User: The target is an HTH lysR-type domain-containing protein from Lactobacillus: MNDPDIMLNYLETLLKESNFTRAAEHLYISQPYLTQLIKRVEKKLGTTIINRDKVPFTLTESGQIYYQYLEC

The starting antibody Fv, numbered sequentially along each chain, is: VH: QVQLQESGPGLVAPSQSLSITCTVSGFSLTEYDVNWVRQPPGKGLEWLGMIDDYGNTYYNSALKSRLSISKDNSKSQVFLKMNSLHTDDTARYYCARLDVDGMDYWGQGTTLTVSS VL: DIVLTQSPASLSASVGETVTITCRASGNVLDAVAWYQQKQGKSPQLLVYYADSLADGVPSRFSGSGSGTQYSLKINSLQPDDFGSYYCQHAYSNSWTFGGGTKLEIK

The predicted pose of the binder on its target:
């Protein structure tokens, strides 16, 4: 039940902050909720969308495609 | 096969500490979160807390001062510690795997009785 | 902390009937609601996640709905195996809570 505009805002904020806790604070949601929402997208796609191993966070190849989908 | 198995002391005196171990198989603790839930006899479910796949912990705010959750990924074990036990901590204690779909696999639970 | 008020606390119904159980949250939980079934003496089982998505293997006669602060579980055409307790649970804040439960008994 994810509105593309809301998802785009969440994803952009997460990439900008490169930190789940800070992004959740800016979005006025809890950090576990944000984490689960990203995991839900990744499960539906069957692949990761964010590289979390380094700071700053970056989109994976699949993440870039998903991001473009949300912009449409 | 995904399985979770709780192991605990069974009987503990008031004011003592509880330690329960959840041993998991069929999945990795680096990929799934694990929750702790308890159920007093004849009563409903109470969420205690969880440890996520990265090791972050979250606790029931009413119990947070008494709870500690940790894990050992290499041993496939999650640990619940609760301090300063009261008789109303008597309950069945469950561990459950959280998928993004919810708590999809549960252990059978282990009973803790807090009594003098 | 977000409190879930589940109603009714108990319910008697006959096989073949349709029942609805409600879960009201004290604040917006943004669809982060799950429903669990617990049969006597057994561990809970996931029925519904994210308000309206059925868990794997759950019959289509179960359905979840709602948004914001108001959520429901509907069971169409009750079967004998459906009697037991039902719990809603939110996963929105840093401190998750269950509703008080609904005991569904055979009439």

Expert: All structures and binding changes here are computed predictions, not laboratory measurements.

User: Does the variant with glycine in place of VH Asp101 lose or gain predicted affinity?

Expert: It gains, and becomes the baseline. In CDR-H3, a salt bridge to the target's Lys43 gives way to a backbone hydrogen bond with its Gln36. VH Leu98 now packs on that glutamine, and VH Tyr54 hydrogen-bonds to the target's Arg52. Removing the side chain probably lets the loop sit closer.

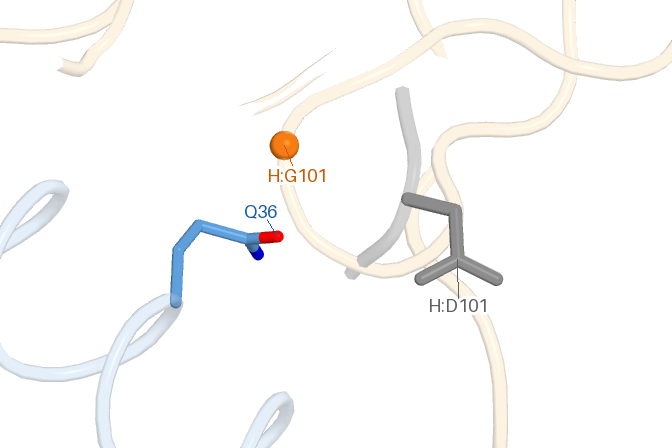
Glycine (orange) in place of VH Asp101 (gray) by the target's Gln36 (blue), with the old binder overlaid on the new pose. Here and below, any dashes link polar atoms that lie close in one sampled model; the description keeps to bonds found in a majority of the models.

User: Are aspartate in place of VH Gly101, methionine in place of VL Leu30 and asparagine in place of VL Asp31 expected to enhance or reduce affinity?

Expert: They are expected to reduce it. Met30 keeps leucine's contacts with the target's Tyr33, but Asn31 loses its Met1. Asp101 pairs with the target's Arg40, while the gains at Gln36 and Arg52 disappear. The aspartate is a likely contributor, though it isn't isolated.

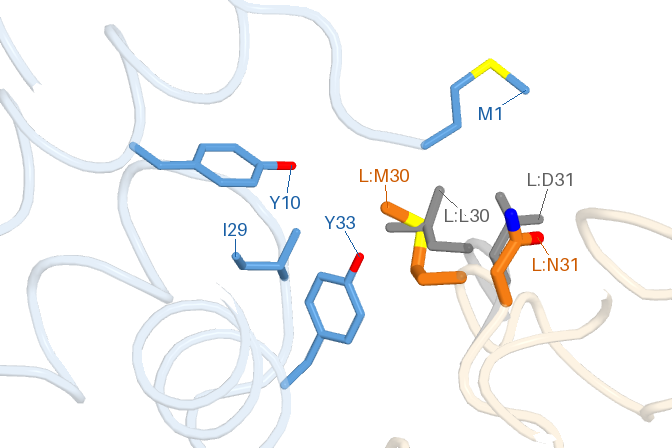
VL Met30 and Asn31 with the target's Met1 and Tyr33.

User: How would glycine in place of VH Val100 change the interaction?

Expert: It would strengthen it, by prediction, so this is the new baseline. Valine's packing on the target's Arg40 and Lys43 is traded for another backbone hydrogen bond to Gln36. VH Met50 reaches the target's Pro32, and VL Tyr49 its Arg40. Again, a close backbone approach seems worth more than a side chain.

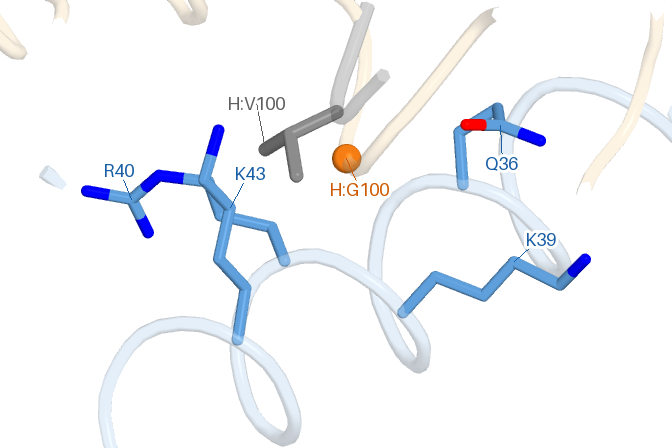
VH Gly100 with the target's Gln36, Arg40 and Lys43.

User: Will the target be bound less tightly with glutamate in place of VH Asp99, asparagine in place of VL Asp52 and tyrosine in place of VL Trp96?

Expert: Yes, far less tightly in the model, which finds no reliable pose. In the baseline, Asp99 forms a salt bridge with the target's Lys43, Asp52 grazes its Met1 and Trp96 rests on its Pro32. The mutations look conservative, and none can be singled out.

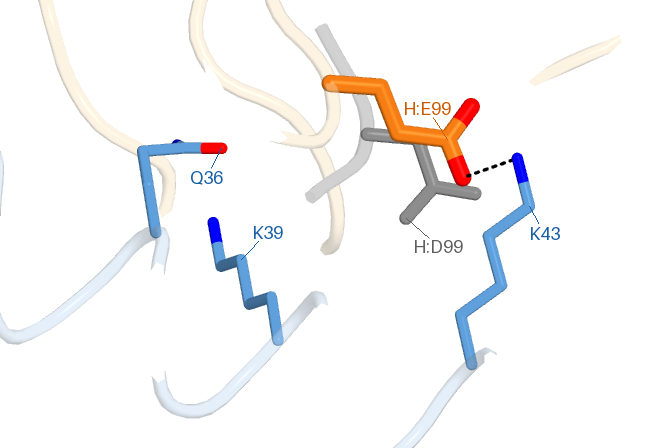
VH Glu99 with the target's Lys39 and Lys43.

User: Where does arginine in place of VL Leu30 land relative to the baseline?

Expert: On par in predicted binding, so leucine stays. This CDR-L1 arginine keeps the packing and backbone hydrogen bond to the target's Tyr33, and adds a hydrogen bond to its Tyr10 without evident benefit. A backbone contact plausibly tolerates different side chains.

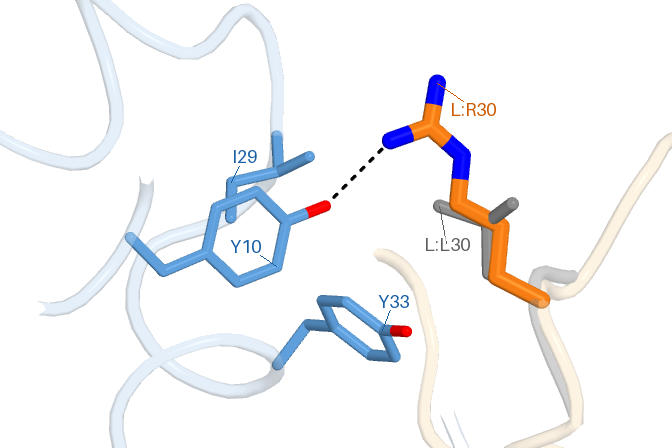
VL Arg30 with the target's Tyr10 and Tyr33.

User: If we put tyrosine in place of VH Leu98, methionine in place of VL Leu30 and alanine in place of VL Tyr92, do we lose affinity?

Expert: Yes, predicted affinity falls sharply, and the complex can't be placed with confidence. Leu98 packs on the target's Gln36 in the baseline, and both VL residues on its Tyr33. Crowding the glutamine or removing Tyr92's ring could each be responsible.

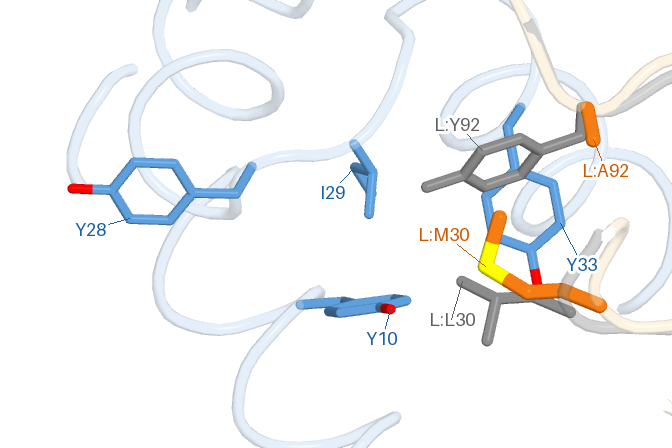
VL Ala92 and Met30 with the target's Ile29 and Tyr33.

User: Does glutamine in place of VL Tyr50 lose or gain affinity?

Expert: It is predicted to lose, so the baseline stands. This CDR-L2 tyrosine hydrogen-bonds to the target's Asn2 and Tyr33 and packs on Leu37 and Arg40. Glutamine keeps only Arg40. VH Gly100's bond to Gln36 and VL Tyr49's packing also go, suggesting the ring steadies the wider interface.

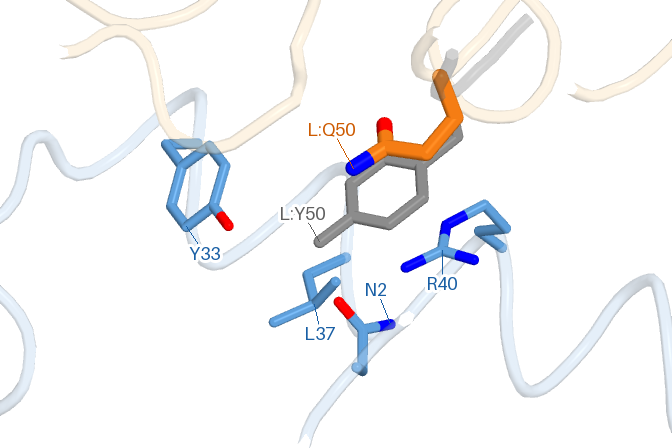
VL Gln50 with the target's Asn2, Tyr33, Leu37 and Arg40.

User: Are valine in place of VH Gly100, aspartate in place of VL Ser53 and aspartate in place of VL Asn94 enhancing or reducing?

Expert: Together they are expected to be reducing. Asp53 turns a hydrogen bond to the target's Arg40 into salt bridges with Arg40 and Lys44, while position 94 stays peripheral. Valine regains its packing but loses the Gln36 bond, and several other contacts loosen. Its earlier single mutation makes position 100 the likeliest cause.

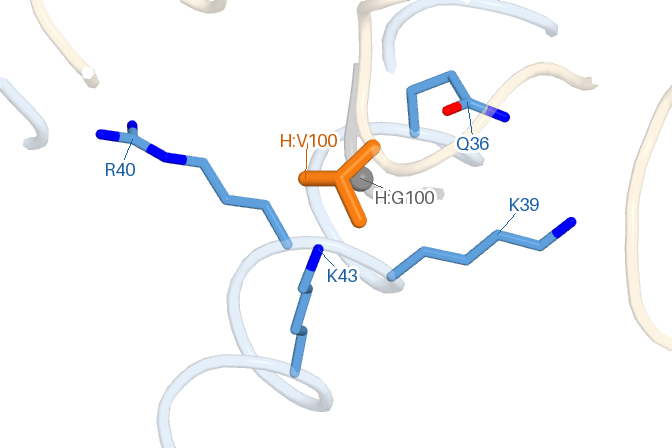
VH Val100 with the target's Gln36, Lys39, Arg40 and Lys43.

User: How would phenylalanine in place of VH Tyr58, asparagine in place of VL Leu30 and aspartate in place of VL Ser53 change the interaction?

Expert: They would strengthen it in the model, and all carry forward. Phe58 gives up a hydrogen bond to the target's Gln31 but stays on Pro32, which VH Met50 leaves. Asn30 preserves the Tyr33 contacts. Asp53 again pairs with Arg40 and Lys44, a charge match that may explain the gain, although it is never tested alone.

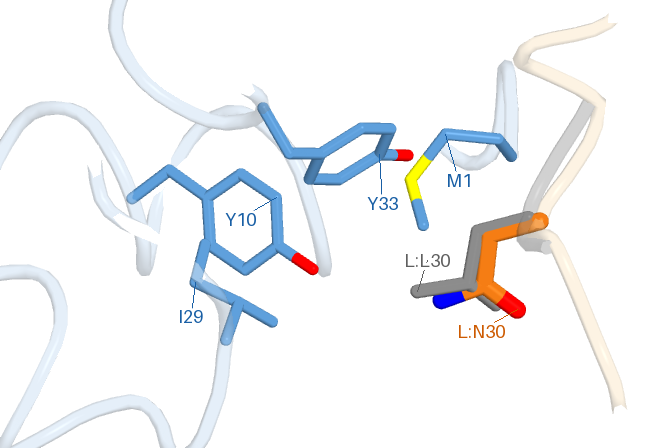
VL Asn30 with the target's Tyr10 and Tyr33.

User: Will binding be less tight with arginine in place of VH Tyr54, threonine in place of VL Ser93 and aspartate in place of VL Asn94?

Expert: No, it is predicted to be tighter, making this the baseline. The contacts don't explain why. Arg54 replaces packing on the target's Arg52 with a nearby like charge, normally unfavorable, and both CDR-L3 positions still only brush the region around its Ser30 and Pro32.

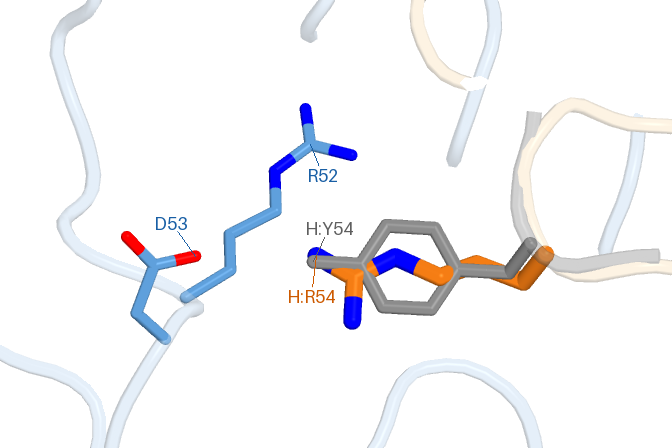
VH Arg54 with the target's Arg52 and Asp53.

User: Where do isoleucine in place of VH Asp33, glutamine in place of VL Tyr49 and valine in place of VL Ala91 land?

Expert: Far below the baseline in predicted binding, with no trustworthy pose. Isoleucine cannot reproduce Asp33's hydrogen bond to the target's Gln36 or salt bridge to Lys39. The framework ring lying on Arg40 and Lys43 also goes, and valine adds bulk beside Tyr33. Any could contribute.

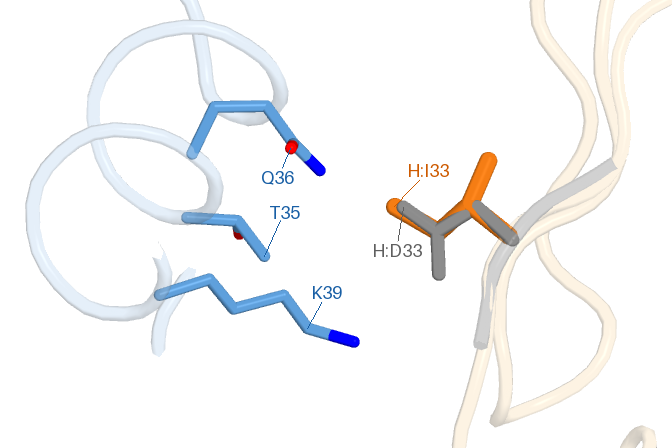
VH Ile33 with the target's Gln36 and Lys39, the variant overlaid on the baseline's pose.

User: With glycine in place of VH Arg54, tryptophan in place of VH Phe58 and valine in place of VH Gly100, do we lose affinity?

Expert: Yes, computed affinity falls. Gly54 makes no lasting contact, and Trp58 covers the target's Gln31 and Pro32 as phenylalanine does. Valine keeps the Gln36 bond this time and packs on Lys39, Arg40 and Lys43, but VH Glu31, VH Asp99 and VL Asn30 each lose a contact. Its bulk may unsettle the fit, though the other mutations could matter.

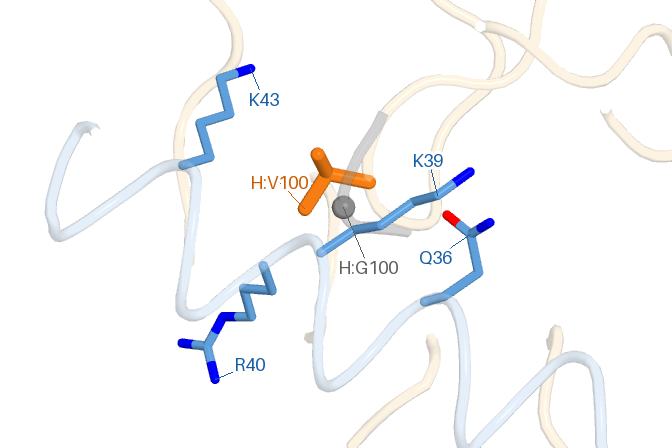
VH Val100 with the target's Gln36, Lys39, Arg40 and Lys43.

User: Does tyrosine in place of VH Asp99 lose or gain affinity?

Expert: Neither, by prediction, so aspartate stays. In this baseline Asp99 only packs on the target's Lys43. Tyrosine does that and reaches Lys39 too, while VH Glu31 loses its backbone bond to Lys39. The changes may cancel, and the negative charge appears dispensable.

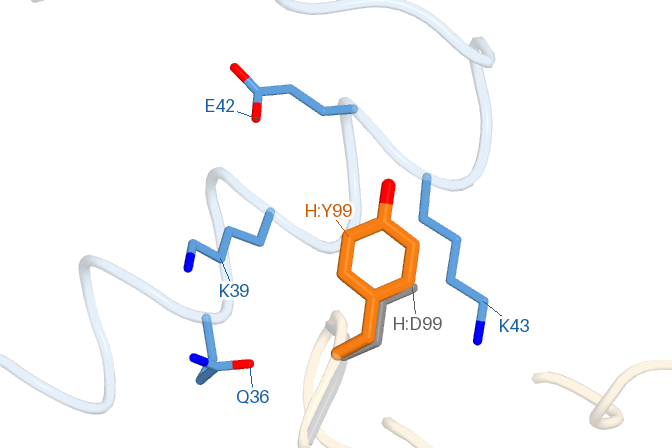
VH Tyr99 with the target's Lys39 and Lys43.

User: Are leucine in place of VH Asp33, valine in place of VL Tyr50 and leucine in place of VL Thr93 enhancing or reducing?

Expert: They are expected to be strongly reducing, and the pose shifts. Leu33 packs on the target's Pro32 and Gln36 but forfeits the hydrogen bond and salt bridge. Val50 touches its Ile6 and Leu37, losing Met1, Asn2 and Arg40, while Leu93 reaches its Tyr28. New hydrophobic contacts apparently cannot replace the polar anchors.

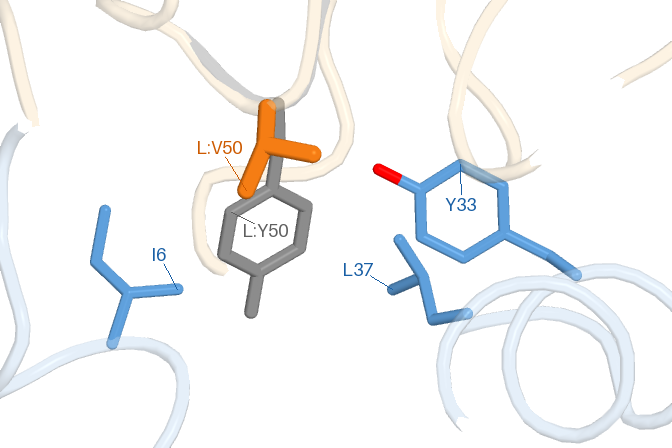
VL Val50 with the target's Ile6 and Leu37, the old binder overlaid on the new pose.

User: How would glutamate in place of VH Asp33, methionine in place of VL Tyr49 and arginine in place of VL Tyr50 change the interaction?

Expert: They would greatly weaken it in the model, leaving no credible pose. Both rings lying on the target's Arg40 are removed, and Arg50 could repel it. Glutamate keeps Asp33's charge but may be too long. These effects can't be separated.

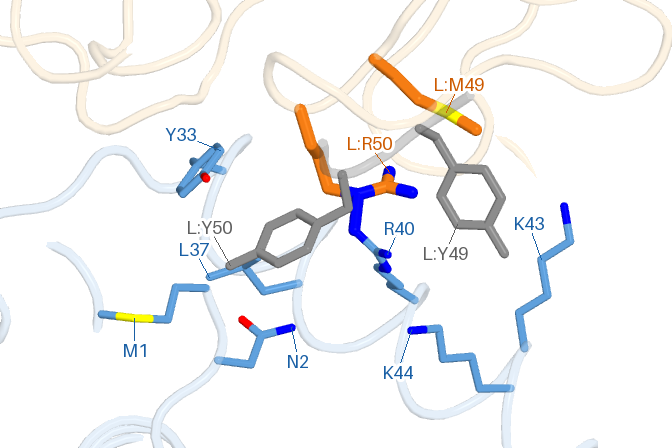
VL Arg50 and Met49 with the target's Asn2, Arg40 and Lys43.

User: Which design is best overall?

Expert: The one with VH Arg54, Phe58, Gly100 and Gly101 and VL Asn30, Asp53, Thr93 and Asp94. It has a confidently modelled interface and far better predicted binding than the start: VH: QVQLQESGPGLVAPSQSLSITCTVSGFSLTEYDVNWVRQPPGKGLEWLGMIDDRGNTFYNSALKSRLSISKDNSKSQVFLKMNSLHTDDTARYYCARLDGGGMDYWGQGTTLTVSS VL: DIVLTQSPASLSASVGETVTITCRASGNVNDAVAWYQQKQGKSPQLLVYYADDLADGVPSRFSGSGSGTQYSLKINSLQPDDFGSYYCQHAYTDSWTFGGGTKLEIK

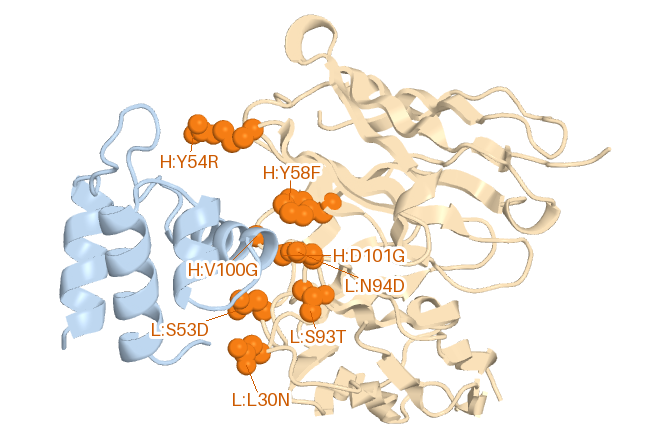
The final complex, with the target pale blue, the binder pale orange and changed side chains as orange spheres.

User: What does this target want from a binder?

Expert: The predictions favor a close fit along its helix from Pro32 to Lys44. The clearest evidence supports glycines at VH 100 and 101, whose backbones bond to the target's Gln36, and tyrosine at VL 50, spanning its Asn2, Leu37 and Arg40.

Combined mutations suggest, less firmly, keeping aspartate at VH 33 for Lys39 and Gln36, and at VL 53 for Arg40 and Lys44. They also point to leucine at VH 98 and aromatic rings at VL 49, 92 and 96, against the target's Arg40, Tyr33 and Pro32 respectively. VL 30 and VH 99 tolerate some variety.

The predictions argue against side chains at VH 100 and 101, even ones that add packing or a salt bridge, and against giving up VL Tyr50 or, probably, VH Asp33.